The starting design is a 79-residue minibinder against the bacterial twitching motility protein PilT.

Target sequence: MVYVVDTHSFVWFLEDNPRLGAQAKTILSDPSARLVIPTIVLAEIVFLYARKRIGVDVQSVLSHVARSVNCVIYPLDQTVVEFLPTELDIHDAIIVATAKVFRDVLGEEVRIITKNAQIAASGLIPIVW

Starting binder sequence: QWRSRIIRILLEFTGPKDNKLIREIIELILKDFYSGKFLKRWNEENDPDYTEEQAEAEAAEAAAEEEEEEAEEAAEAAQ

Computed backbone of the complex, before any changes:
Amino acid sequence: MVYVVDTHSFVWFLEDNPRLGAQAKTILSDPSARLVIPTIVLAEIVFLYARKRIGVDVQSVLSHVARSVNCVIYPLDQTVVEFLPTELDIHDAIIVATAKVFRDVLGEEVRIITKNAQIAASGLIPIVW
Amino acid sequence: QWRSRIIRILLEFTGPKDNKLIREIIELILKDFYSGKFLKRWNEENDPDYTEEQAEAEAAEAAAEEEEEEAEEAAEAAQ
Repeated sequence: MVYVVDTHSFVWFLEDNPRLGAQAKTILSDPSARLVIPTIVLAEIVFLYARKRIGVDVQSVLSHVARSVNCVIYPLDQTVVEFLPTELDIHDAIIVATAKVFRDVLGEEVRIITKNAQIAASGLIPIVW
Repeated sequence: QWRSRIIRILLEFTGPKDNKLIREIIELILKDFYSGKFLKRWNEENDPDYTEEQAEAEAAEAAAEEEEEEAEEAAEAAQ
């Protein structure tokens, strides 16, 4: 099982925020869980930190990933762009498209760690929270 | 400052820098950030006291930042 994170799930995990879902917290805390961080999540963290909305800067995330053998950053590459769904805004679409790469190209079983109602309602990739 | 850092992050991890399709998607991402829509959604989900006045002020600030960045790019291109 591969888990693609969104920005809320990852930031709330790093900040120990109680709004993080119970299953999401269990998965993110498990060093054996295979975690995928789309680069759009890094971009959102840069923006939110610059706008003083979060206390996590992108260097903290990169340090976490460097210490974690179970975390990978997945780029906004041409395959992701080719898988972009049209029914979601660009940020959500990139997260879903990244999950589609792991499912459809890499043959993995995939879920997205998110509470995002639009991603959930799309039915494109199963979510966990 | 966040604009150039975001571009660097997306390009550093994305591979060939002259891929036109990737650059077009990056521009859509930047426009979404400047629109204030992402920040508004974030604040609505994270701050129960978030007001429409705060959203309007943030959208105005984002628009001013976009104008400043575009002016800076135009000045650099003119060199």

The structures and binding effects described here are a model's estimates, presumably sensible but never measured.

The binder's first helix lies along a largely nonpolar stretch of PilT that includes L42, A43 and V46. Its second covers target L76, V81 and I94, its third reaches from target F47 and H91 across to H8, and its fourth offers glutamates to target R51. Each mutant alters the current lead, meaning the best binder so far.

Q: What do L21->Q and F33->H do?

A: Predicted binding is much weaker. In helix 2, Q21 keeps its contact with target V81 and adds a hydrogen bond to Q78. H33 retains target F47 but loses A43, E44 and H91. A smaller, polar ring probably fills this site poorly, though neither mutation is tested alone.

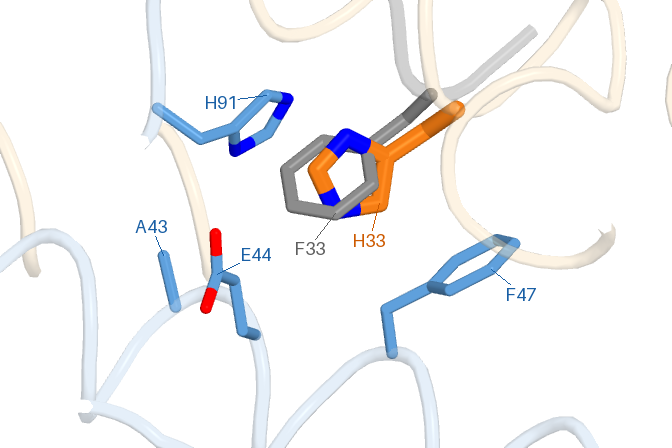
F33->H beside target A43, E44, F47 and H91, with the old side chain gray, the new one orange and target residues blue. Here and below, any dashes link polar atoms that lie close in one sampled model; only those that persist from model to model count as bonds in the text.

Q: How about I6->M with R41->Y?

A: The predicted effect is negative. M6, in helix 1, still touches target A43 but leaves V46. In helix 3, Y41 exchanges salt bridges with target D89 and D92 for contact with H8 and a hydrogen bond to N116. Either change could be responsible.

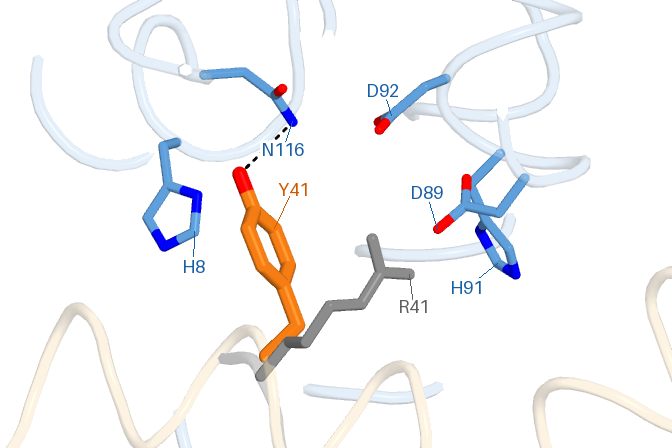
R41->Y with target H8, D89, D92 and N116.

Q: What follows from F33->Y and E61->R?

A: This mutant is expected to be a weaker binder. Y33 loses target A43 and E44, perhaps because its hydroxyl is hard to accommodate. In helix 4, the charge reversal at position 61 removes a salt bridge to target R51.

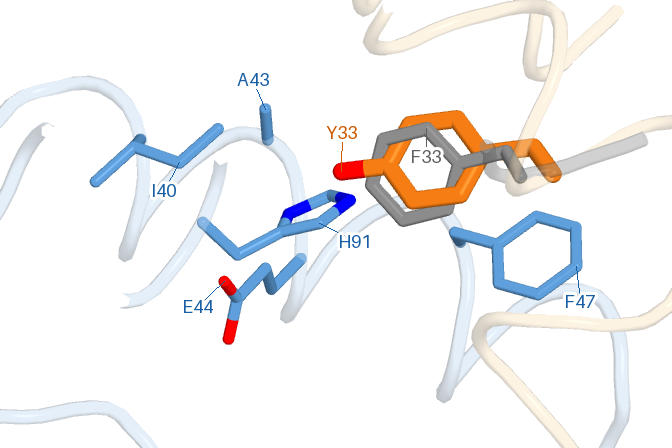
F33->Y among target A43, E44, F47 and H91.

Q: What does F13->Y do alone?

A: Predicted binding is essentially unchanged, and the mutation is not kept. Both rings rest against target T39, I73 and P75, so this helix 1 position seems to tolerate a hydroxyl without profiting from it.

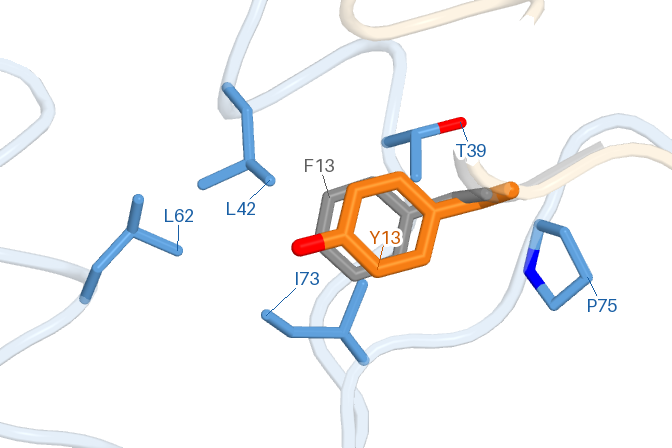
F13->Y near target T39, I73 and P75.

Q: And I6->F with F13->V?

A: The predicted effect is strongly negative. V13 has none of the ring's steady contacts, while F6 trades target A43 for V58. Binder W2 also loses target F47 and A50, suggesting that redistributing bulk unseats helix 1.

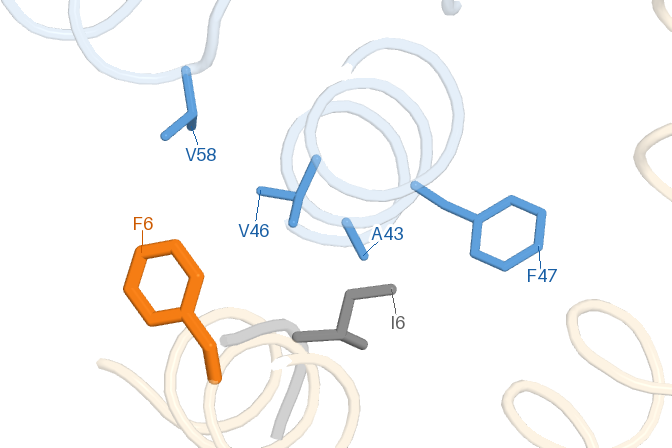
I6->F with target A43, V46 and V58.

Q: How do F33->W and F38->W fare?

A: A much weaker binder is expected. Both tryptophans keep their predecessors' partners, including target E44, F47 and H91, and contacts elsewhere shift only modestly. The contacts do not explain so large a drop, though crowding by two larger rings is plausible.

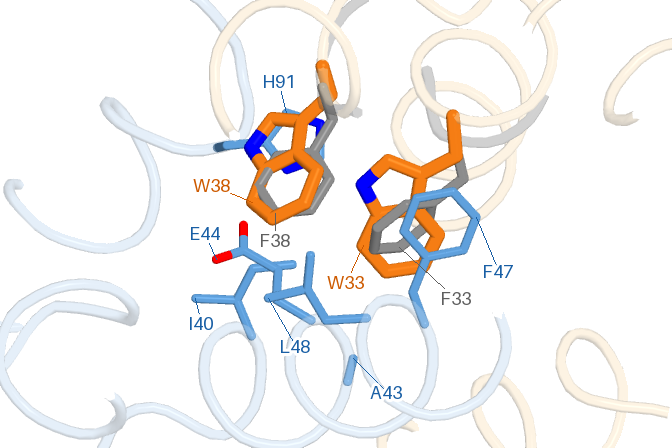
F33->W and F38->W around target E44, F47, L48 and H91.

Q: What comes of T14->M and L39->D?

A: The predicted effect is neutral, so the starting design remains the current lead. M14 loses a hydrogen bond to the backbone of target L76. D39 gains salt bridges to target R51 and R53, while other helix 3 residues lose hydrogen bonds to target H8 and R19. Gains and losses may cancel.

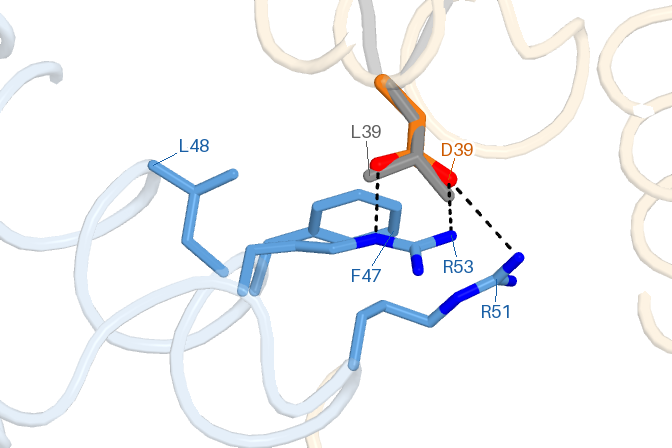
L39->D beside target F47, R51 and R53.

Q: What about T14->S with A62->I?

A: Predicted binding is stronger, and this mutant becomes the current lead. Serine preserves helix 1's hydrogen bond to the backbone of target L76 despite giving up the packing there. I62, in helix 4, brushes target F47 and R51. Either the smaller polar residue or the added nonpolar surface could help.

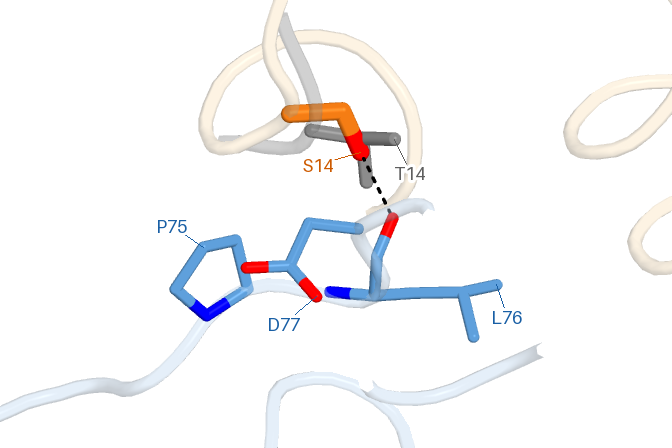
T14->S next to target P75, L76 and D77.

Q: What does P16->Q do?

A: The predicted effect is positive, and the mutation is carried forward. Proline in this binder loop has no steady partner, whereas glutamine grazes target D77 and Q78. Binder F13 also shifts from target P75 to L42. A flexible polar residue may suit this polar edge, though the new contacts are faint.

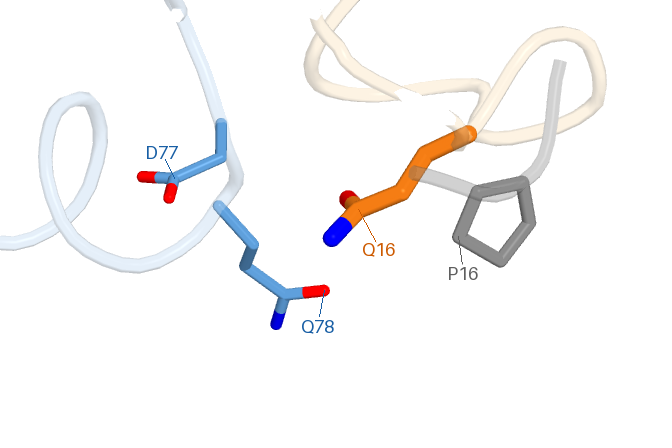
P16->Q near target D77 and Q78.

Q: How do I22->V and D49->N fare?

A: Predicted binding stays about level, and neither is kept. Valine in helix 2 reaches target D77 just as isoleucine does, and binder loop position 49 has no steady partner in either form.

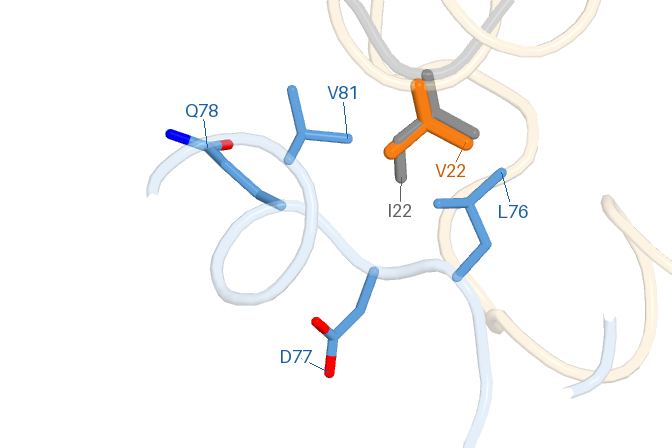
I22->V with target L76, D77, Q78 and V81.

Q: What happens with K31->E?

A: Predicted binding is weaker. Neither residue at this helix 2 position makes lasting contact with PilT, so the cause is probably indirect. Binder R41 loses its salt bridge to target D92, and binder W42 loses target V11. Extra negative charge may be unwelcome near PilT's acidic patch.

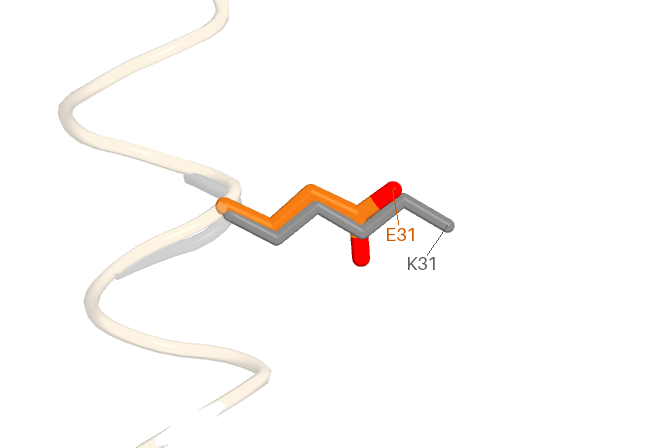
K31->E, with no target residue close enough to be drawn.

Q: And N19->F with R41->E?

A: This mutant is expected to be a weaker binder. Loop residue 19 gives up a hydrogen bond to target Q78 and lays a ring against D77, Q78 and V81, a mostly polar setting. E41 replaces salt bridges with a like charge near target D89. This pair alone cannot apportion the blame.

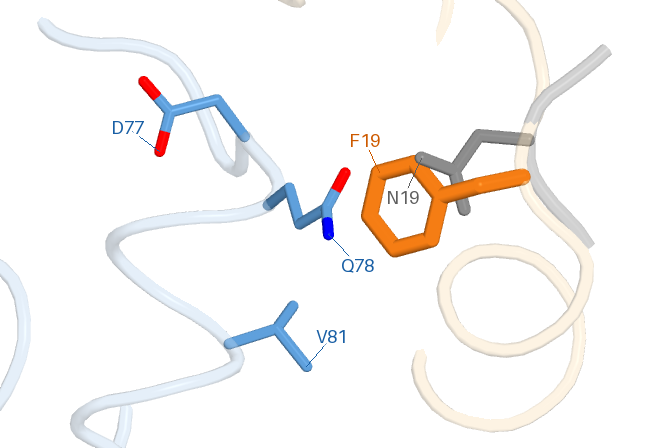
N19->F against target D77, Q78 and V81.

Q: What do I22->V and R41->K do together?

A: The predicted effect is neutral, and the current lead stands. V22 again holds target D77. K41 keeps the salt bridge to target D92 and swaps the one to D89 for a hydrogen bond to Q118, apparently an even exchange.

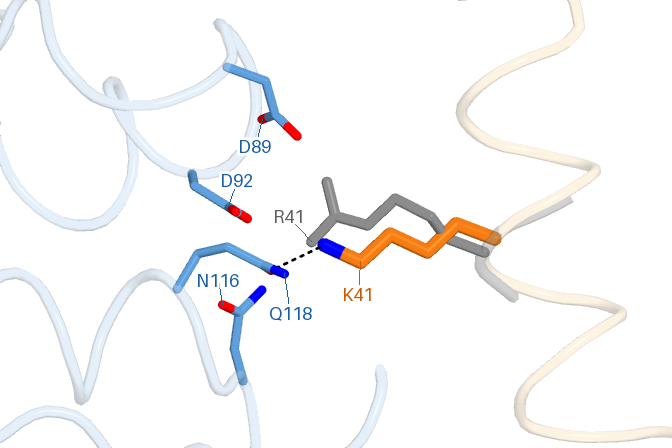
R41->K with target D89, D92 and Q118.

Q: How about I6->V with I62->L?

A: A stronger binder is expected, and both mutations join the current lead. V6 retains target A43 and V46 with less bulk. L62 settles against target F47 and R51, which isoleucine only brushes. That fuller packing is a plausible cause, but the two mutations are not separated.

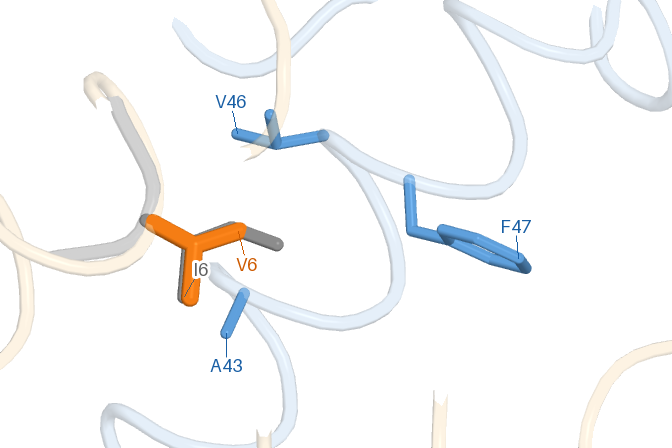
I6->V beside target A43, V46 and F47.

Q: What follows from W2->A and R41->K?

A: The predicted effect is negative. Tryptophan in helix 1 covers target F47 and A50, whereas alanine merely skims V46 and A50. K41 forms salt bridges with target D89 and D92 and appears in an earlier neutral mutant, so the missing ring is the likelier cause.

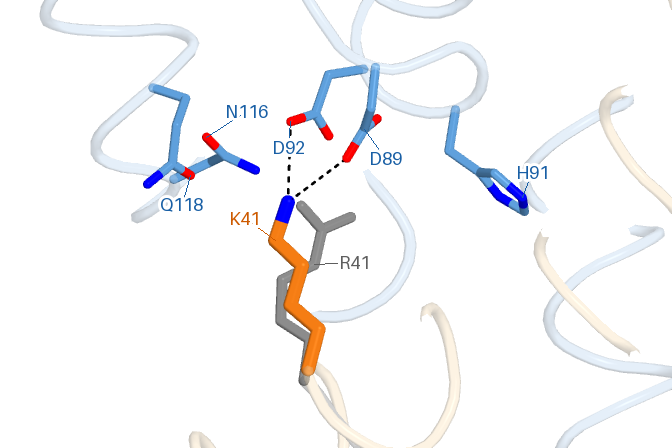
R41->K near target D89, H91 and D92.

Q: What does R41->E do alone?

A: Predicted binding hardly changes, and the mutation is not adopted. The salt bridge to target D92 disappears and a like charge sits near D89, so the contacts would suggest a cost. Position 41 seems to contribute little, which points toward N19->F in the earlier pair, although the current lead has since changed.

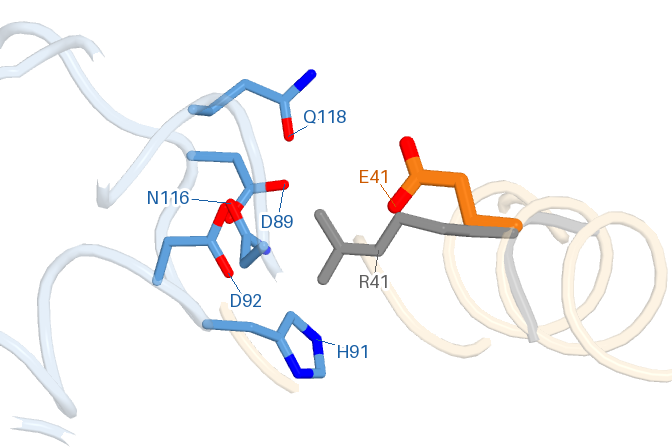
R41->E near target D89 and D92.

Q: What happens with I25->L?

A: The predicted effect is neutral, so isoleucine stays. Leucine keeps target L76 and L84 and exchanges V81 for I90. This nonpolar patch beneath helix 2 appears to accept either shape.

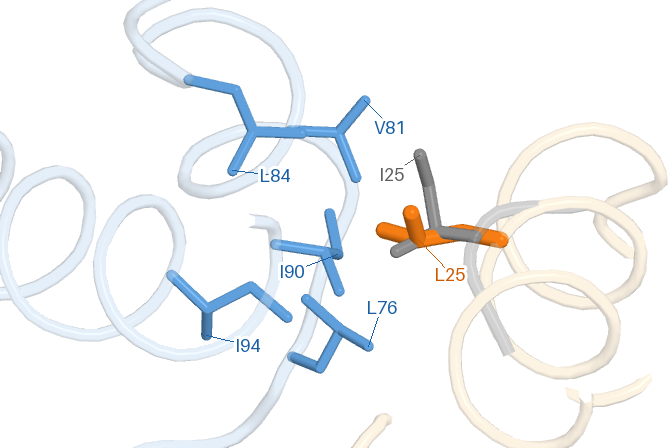
I25->L among target L76, V81, L84 and I90.

Q: How do R41->Y and W42->V fare?

A: Predicted binding is weaker. Y41 trades the salt bridge to target D92 for contact with H8. V42 keeps target H8 and L48 but loses T7, V11 and I54, and binder N46 parts from target W12. Losing the broad ring probably matters, though tyrosine at 41 is never tested alone and may contribute.

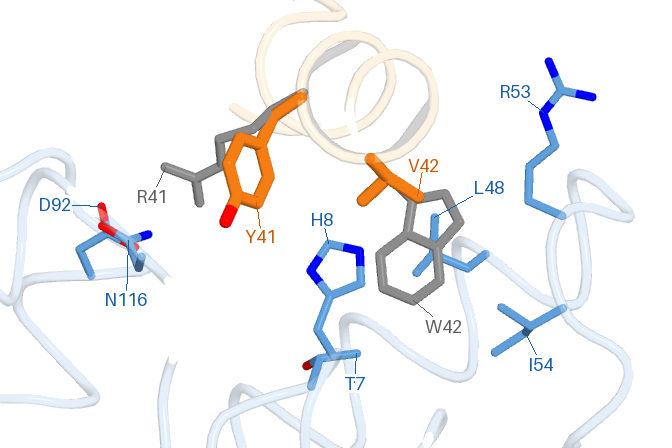
W42->V and R41->Y with target T7, H8, L48, I54 and D92.

The best design overall carries I6->V, T14->S, P16->Q and A62->L, the last by way of isoleucine. Its predicted binding is much stronger than the starting design's, and its interface is modelled with confidence.

Final binder sequence: QWRSRVIRILLEFSGQKDNKLIREIIELILKDFYSGKFLKRWNEENDPDYTEEQAEAEAAELAAEEEEEEAEEAAEAAQ

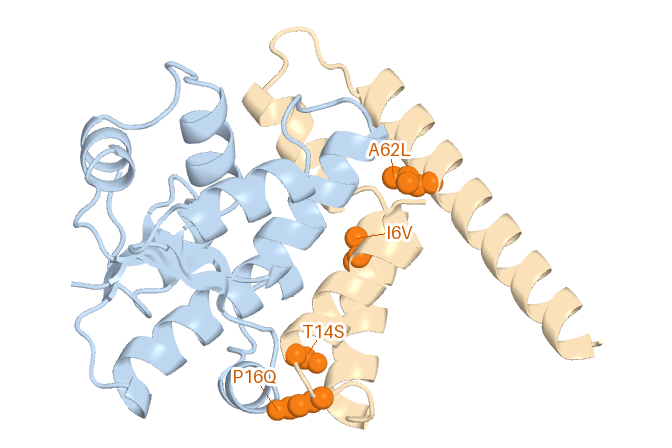
The final complex, with the target pale blue, the binder pale orange and side chains that differ from the start as orange spheres.

The predictions favor a binder built around aromatic contacts: W2 on target F47 and A50, F13 on target T39, L42 and I73, F33 and F38 around target E44, F47 and H91, and W42 beside target H8 and L48. Much of this evidence comes from paired mutations. Tyrosine serves at binder position 13, but mutants that shrink these rings or replace F33, even with another aromatic, are all predicted to bind more weakly.

Around that core, the predictions favor a compact branched residue at binder position 6, an aliphatic one at 25, and leucine at 62, with E61 and E65 pairing with target R51. Polar residues at binder positions 14, 16 and 19 suit the edge formed by target L76 to Q78, while binder position 41 tolerates either charge. They argue against a bulky residue at binder position 6, a ring at 19, glutamate at 31 and arginine at 61, although of these only K31->E is tested alone.